Scientist: The target is P2-like prophage tail protein X from Alphaproteobacteria. Its site combines helices and loops, and faces a 90-residue helical minibinder.

The target sequence is: MTTMTETVTVEGDSLTVSLIVWRRFHRQMPRLVEEIYYINPGLAEYGQTLPVGVTFEMPIPIPRAQQVLDPITLW

The starting binder is: DFAELLRLYRRVRRKARIYLRRHGGKSSEVDRMMRSMDRRVANVIRAVRAFRRAGSGSSRASRRRLRRRIIIAMALLELIEFAVDDLLAQ

Folding the sequences together gives this model.
Amino acid sequence: MTTMTETVTVEGDSLTVSLIVWRRFHRQMPRLVEEIYYINPGLAEYGQTLPVGVTFEMPIPIPRAQQVLDPITLW
Amino acid sequence: DFAELLRLYRRVRRKARIYLRRHGGKSSEVDRMMRSMDRRVANVIRAVRAFRRAGSGSSRASRRRLRRRIIIAMALLELIEFAVDDLLAQ
């Protein structure tokens, strides 16, 4: 797999996908929340609150400086 | 799940309105969040209505897909609530 993801393990009670995202990034990340549910197709079956021990893959946002798509450098 | 989504929506919308009242109705960030949650809830309401029109012929897979949409919407509104709570605490 060439996708940049991080495996997250739920280690406390009353954690949700959104709380984990908020604590990690401290900002609005609606696309990330949607992507988490997309790449973890059984995750929504738990409802909002995730059981302790559940794991899921979380995509890692790529820093802007590492996104070079062409030989032309944009500054 | 749908009833819970609507309770969350009402709660978050109320908090957002409190913030706007305190700031003279001027916050593009909060306005964007309110429009986003309004659109998302409207989409879920539309999906629920379509599901109910299908009646007893609804499949188990269709029910599961609807619940998934509700859970995702709730997650998005929860994320907005964290942001609004943070703004209100400042």

Colleague: All the structures and binding effects we discuss are computed, not measured. The binder docks mainly through helix 3, and a mutant replaces the baseline only by outperforming it.

Scientist: What does p.Phe82Trp do in helix 3?

Colleague: It underperforms in silico. Phenylalanine rests against target Ser18, Leu19 and Trp22. Tryptophan keeps the latter two but loses Ser18, suggesting that the larger ring fits less well.

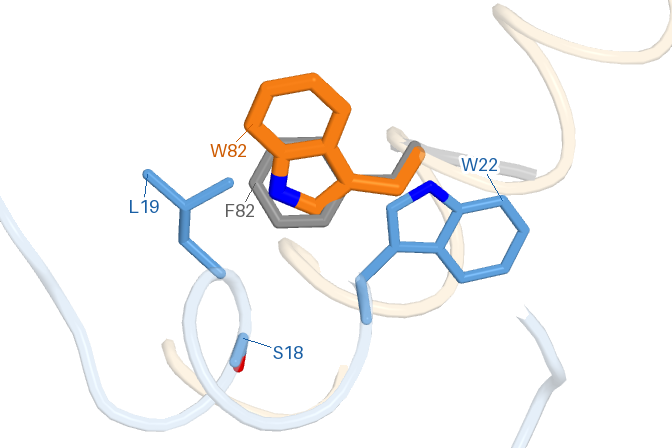
The p.Phe82Trp mutation, with the old side chain gray, the new one orange, and target Ser18, Leu19 and Trp22 blue. Dashes in these pictures mark polar contacts in a single prediction; the text counts only contacts that most of the models share.

Scientist: And p.Arg40Asn + p.Phe82Trp?

Colleague: The pair is predicted to weaken binding. Tryptophan again misses target Ser18. In helix 2, asparagine gives up arginine's salt bridge to target Glu34 and finds no lasting partner. Since tryptophan alone underperforms, asparagine's share is unclear.

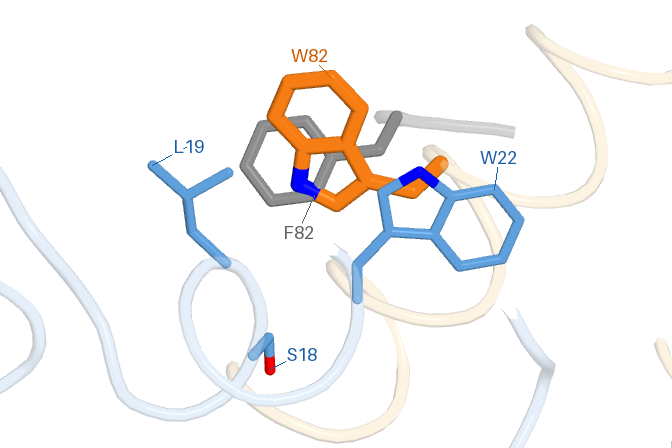
The p.Phe82Trp mutation in this pair, beside target Ser18, Leu19 and Trp22.

Scientist: What about p.Met74Phe + p.Leu79Ile, both in helix 3?

Colleague: They are predicted to be neutral, so the baseline stays. Either residue at 74 touches target Gln48. Branched Ile79 keeps target Trp22 and Gln28, but trades Ser18, Met29 and a backbone hydrogen bond to Gln28 for Val21 and Val33. These changes may roughly cancel.

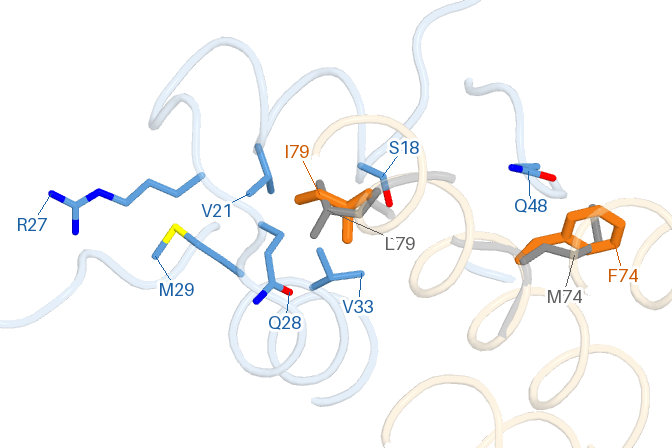
The p.Met74Phe + p.Leu79Ile mutant near target Ser18, Val21, Gln28, Met29, Val33 and Gln48.

Scientist: How does p.Ala75Trp fare?

Colleague: It is computed to be highly unfavorable. Ala75, midway along helix 3, lies against target Tyr37 while its backbone hydrogen-bonds to Ser18. The mutant cannot be placed reliably, plausibly because so close an approach leaves no room for tryptophan.

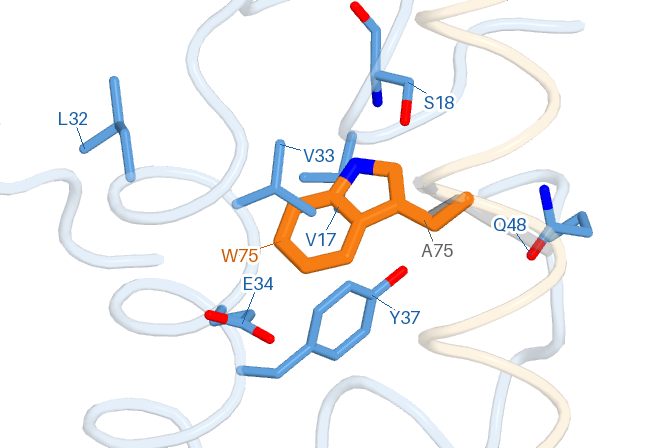
The p.Ala75Trp mutant laid onto the baseline pose, with target Ser18, Val33 and Tyr37.

Scientist: What happens with p.Arg40Tyr in helix 2?

Colleague: It is predicted to strengthen binding and becomes the baseline. The salt bridge to target Glu34 disappears, and tyrosine only grazes Pro30. The bridge appears dispensable, but these contacts do not explain the gain.

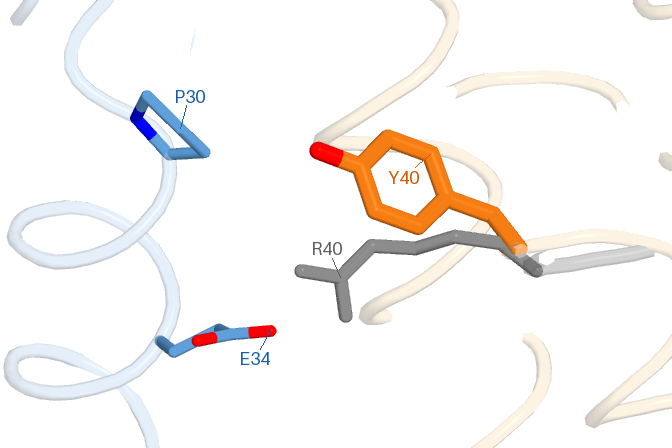
The p.Arg40Tyr mutation with target Pro30 and Glu34.

Scientist: Back in helix 3, what of p.Ile72Met + p.Leu76Val?

Colleague: That mutant is predicted to diminish binding. Met72 keeps target Tyr37 and adds Glu34, while the shorter Val76 loses Glu34 but retains Pro30 and Val33. Although binder Tyr40 gains a hydrogen bond to Glu34, Glu78 and Leu79 lose theirs to target Gln48 and Gln28, which may account for the cost.

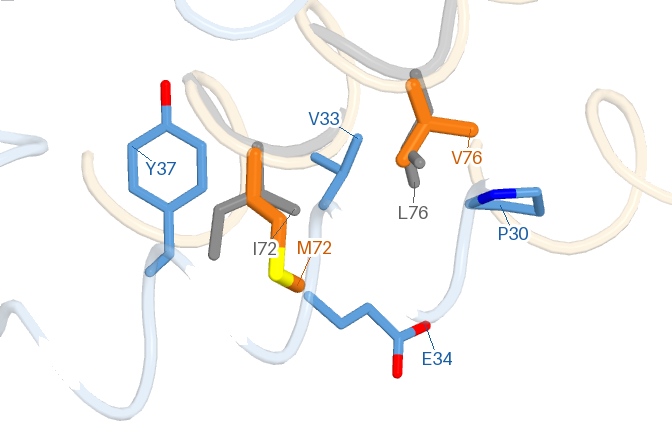
The p.Ile72Met + p.Leu76Val mutant beside target Pro30, Val33, Glu34 and Tyr37.

Scientist: And p.Ile72Leu?

Colleague: It is predicted to be neutral and is not kept. Leucine touches target Val33 and Glu34 as well as isoleucine's partner, Tyr37. Touching more residues need not bring a benefit.

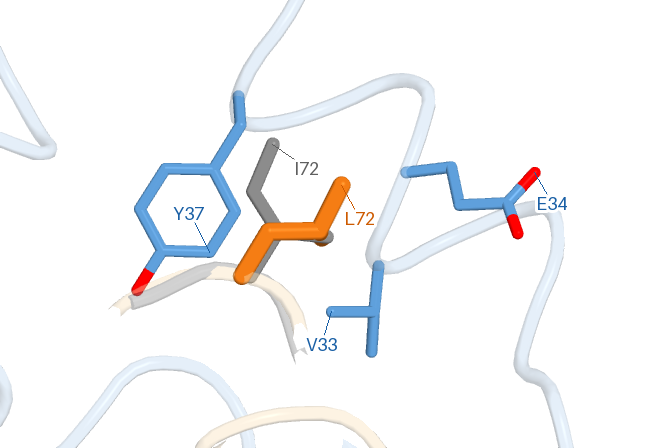
The p.Ile72Leu mutation with target Val33, Glu34 and Tyr37.

Scientist: What does the same swap do next door, p.Ile71Leu?

Colleague: It matches the baseline in silico and is set aside. Isoleucine meets target Tyr37, Ala44 and Gly47, whereas leucine meets Gly47 and Gln48. Nearby binder arginines lose polar links to target Glu45 and Tyr37, perhaps offset by a new hydrogen bond from Glu78 to target Ser18.

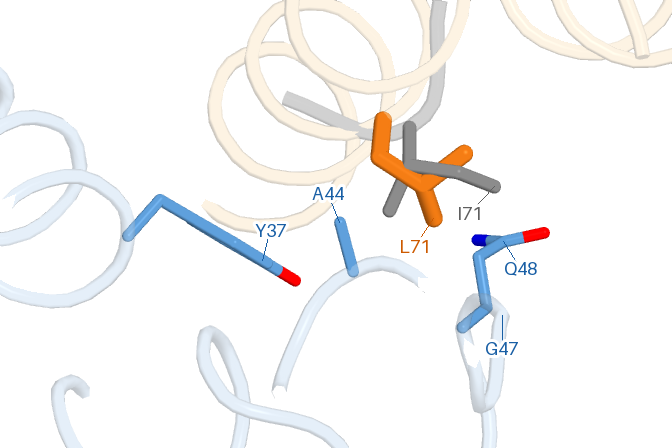
The p.Ile71Leu mutation among target Tyr37, Ala44, Gly47 and Gln48.

Scientist: How about p.Leu79Gln?

Colleague: It outperforms in silico and joins Tyr40 in the baseline. Leucine lies against target Ser18, Trp22, Gln28 and Met29. Glutamine sits against Gln28 and Val33, and hydrogen-bonds to Ser18 and the backbones of Ser18 and Met29. Its amide can both donate and accept hydrogen bonds, so it probably satisfies polar groups that leucine merely covers.

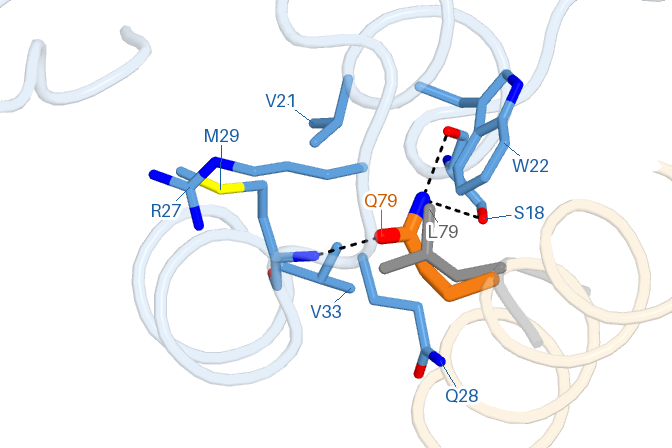
The p.Leu79Gln mutation with target Ser18, Trp22, Gln28, Met29 and Val33.

Scientist: What comes of p.Ala3Arg + p.Gln79Leu?

Colleague: The combination is predicted to be deleterious. Position 3, in helix 1, has no persistent target contact either way. Leu79 regains its earlier packing but forfeits glutamine's hydrogen bonds, the likelier cause given the previous mutant.

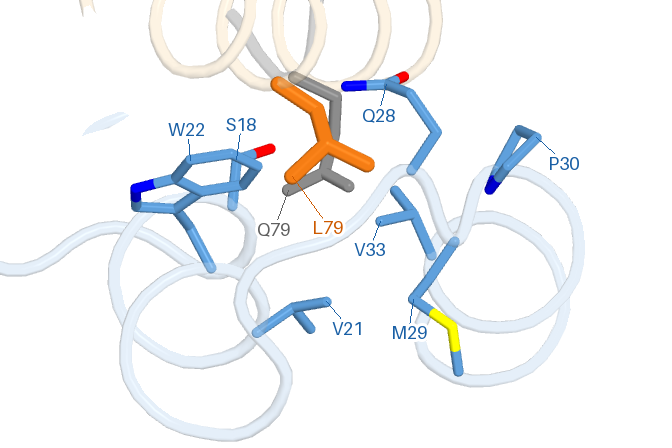
The p.Gln79Leu mutation beside target Ser18, Trp22, Gln28 and Met29.

Scientist: And p.Ile80Asn, in helix 3?

Colleague: Predicted binding is about unchanged, so Ile80 stays. Isoleucine only brushes target Gln28, while asparagine hydrogen-bonds to it. Binder Gln79 meanwhile loses its packing against Gln28, possibly cancelling any benefit.

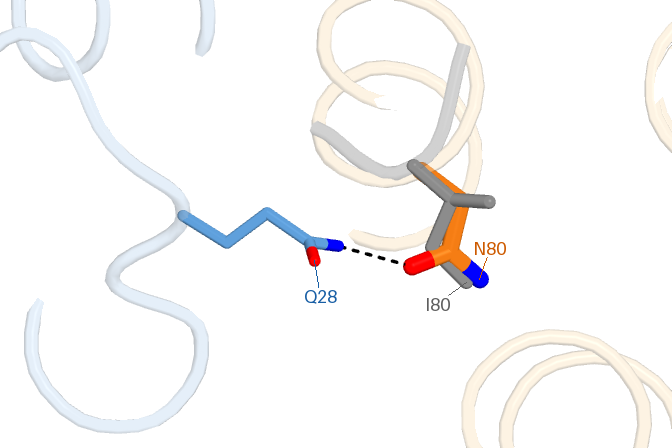
The p.Ile80Asn mutation next to target Gln28.

Scientist: What about p.Ile71Phe + p.Gln79Tyr?

Colleague: It underperforms by a wide margin in silico. Phe71 retains target Gly47 but loses Tyr37 and Ala44. Tyr79 packs broadly, including against target Val21, Trp22 and Pro30, and bonds to the Arg27 and Met29 backbones, yet the Ser18 hydrogen bonds vanish. Either ring, or both, may be too bulky for its place.

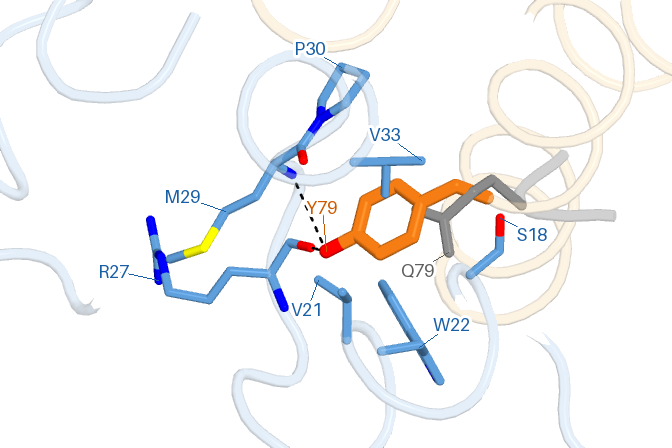
The p.Gln79Tyr mutation among target Ser18, Val21, Trp22, Arg27, Met29 and Pro30.

Scientist: How does p.Ala75Ser + p.Leu76Glu do?

Colleague: It is predicted to weaken binding sharply. Ser75 keeps the backbone bond to target Ser18 and adds a hydrogen bond to Tyr37. Glu76, like leucine, meets target Pro30 and Val33, but brings a negative charge onto that nonpolar patch and close to Glu34. Burial of charge and repulsion are plausible causes, though serine's effect is not isolated.

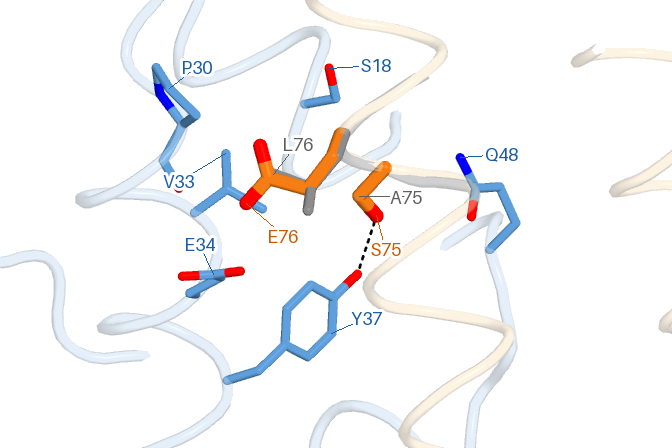
The p.Ala75Ser + p.Leu76Glu mutant with target Ser18, Pro30, Val33, Glu34 and Tyr37.

Scientist: And p.Ile80Val?

Colleague: This one is predicted to be neutral, leaving the baseline as it is. Both side chains only skim target Gln28, consistent with a tolerant position at the interface's edge.

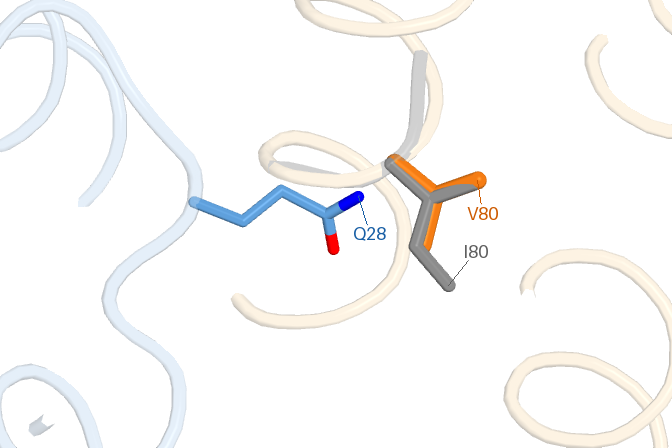
The p.Ile80Val mutation beside target Gln28.

Scientist: What does p.Arg67Thr + p.Ile71Gln do, earlier in helix 3?

Colleague: It is predicted to boost binding, and both mutations are kept. Thr67 rests on target Ala44, giving up arginine's hydrogen bonds to the Ala44 and Glu45 backbones. Gln71 preserves isoleucine's packing against target Tyr37, Ala44 and Gly47 while adding hydrogen bonds to Gln48's backbone and side chain. Binder Arg63 also gains a salt bridge to target Glu45. Glutamine may suit this loop's polar groups, but neither mutation can take sole credit.

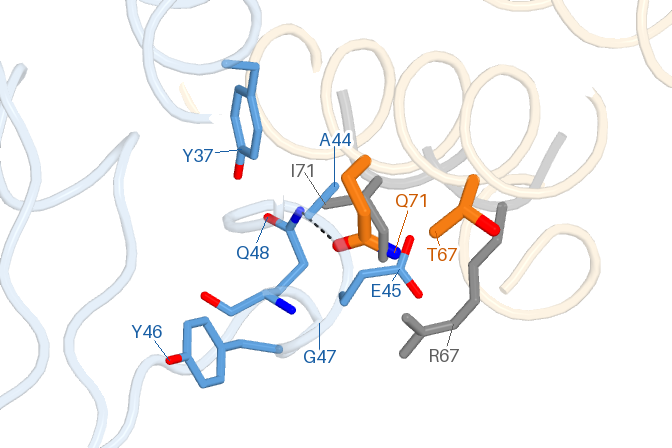
The p.Arg67Thr + p.Ile71Gln mutant near target Tyr37, Ala44, Glu45, Gly47 and Gln48.

Scientist: What about p.Arg64Gln + p.Glu78Lys, in the same helix?

Colleague: It is computed to be strongly unfavorable, and no dependable bound arrangement emerges. In the baseline, Arg64 hardly reaches target Glu45, whereas Glu78 hydrogen-bonds to Thr16 and lies against Ser18. Lysine's charged amine cannot accept a hydrogen bond as glutamate does, which may matter, but the two mutations' effects cannot be separated.

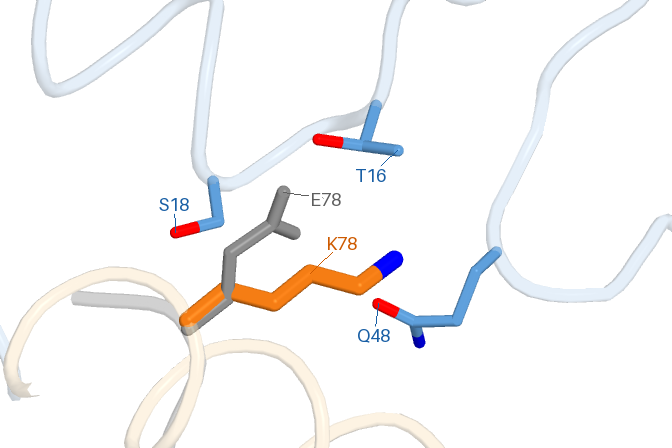
The p.Glu78Lys mutation laid onto the baseline pose, with target Thr16, Ser18 and Gln48.

Scientist: Which design is best overall?

Colleague: The one carrying p.Arg40Tyr + p.Arg67Thr + p.Ile71Gln + p.Leu79Gln. It far outperforms the start in silico, and its interface is modelled with confidence.

Its sequence is: DFAELLRLYRRVRRKARIYLRRHGGKSSEVDRMMRSMDRYVANVIRAVRAFRRAGSGSSRASRRRLTRRIQIAMALLEQIEFAVDDLLAQ

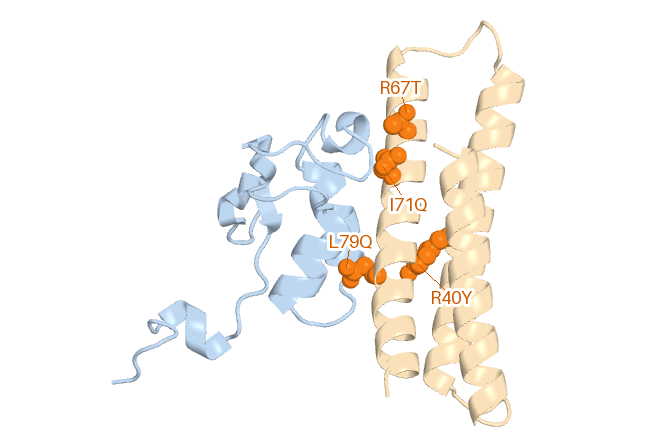
The whole final complex, with the target pale blue, the binder pale orange, and side chains that differ from the start as orange spheres.

Scientist: So what does this target want from a binder?

Colleague: The predictions favor a helix that combines nonpolar packing with well-placed hydrogen bonds. They prefer glutamine at binder position 79, bonding to target Ser18 and Met29, and Gln71 together with Thr67 along the target's Ala44 to Gln48 stretch. Tyrosine is preferred to arginine at 40, for unclear reasons.

They also favor keeping a small Ala75, a nonpolar Leu76 against target Pro30 and Val33, Glu78 bonding to target Thr16, and Phe82 against target Ser18, Leu19 and Trp22. Position 72 accepts isoleucine or leucine, and 80 is tolerant.

They argue against tryptophan at 75 or 82. Less certainly, because the evidence comes from paired mutations, they discourage aromatic rings at 71 and 79, a negative charge at 76 and lysine at 78.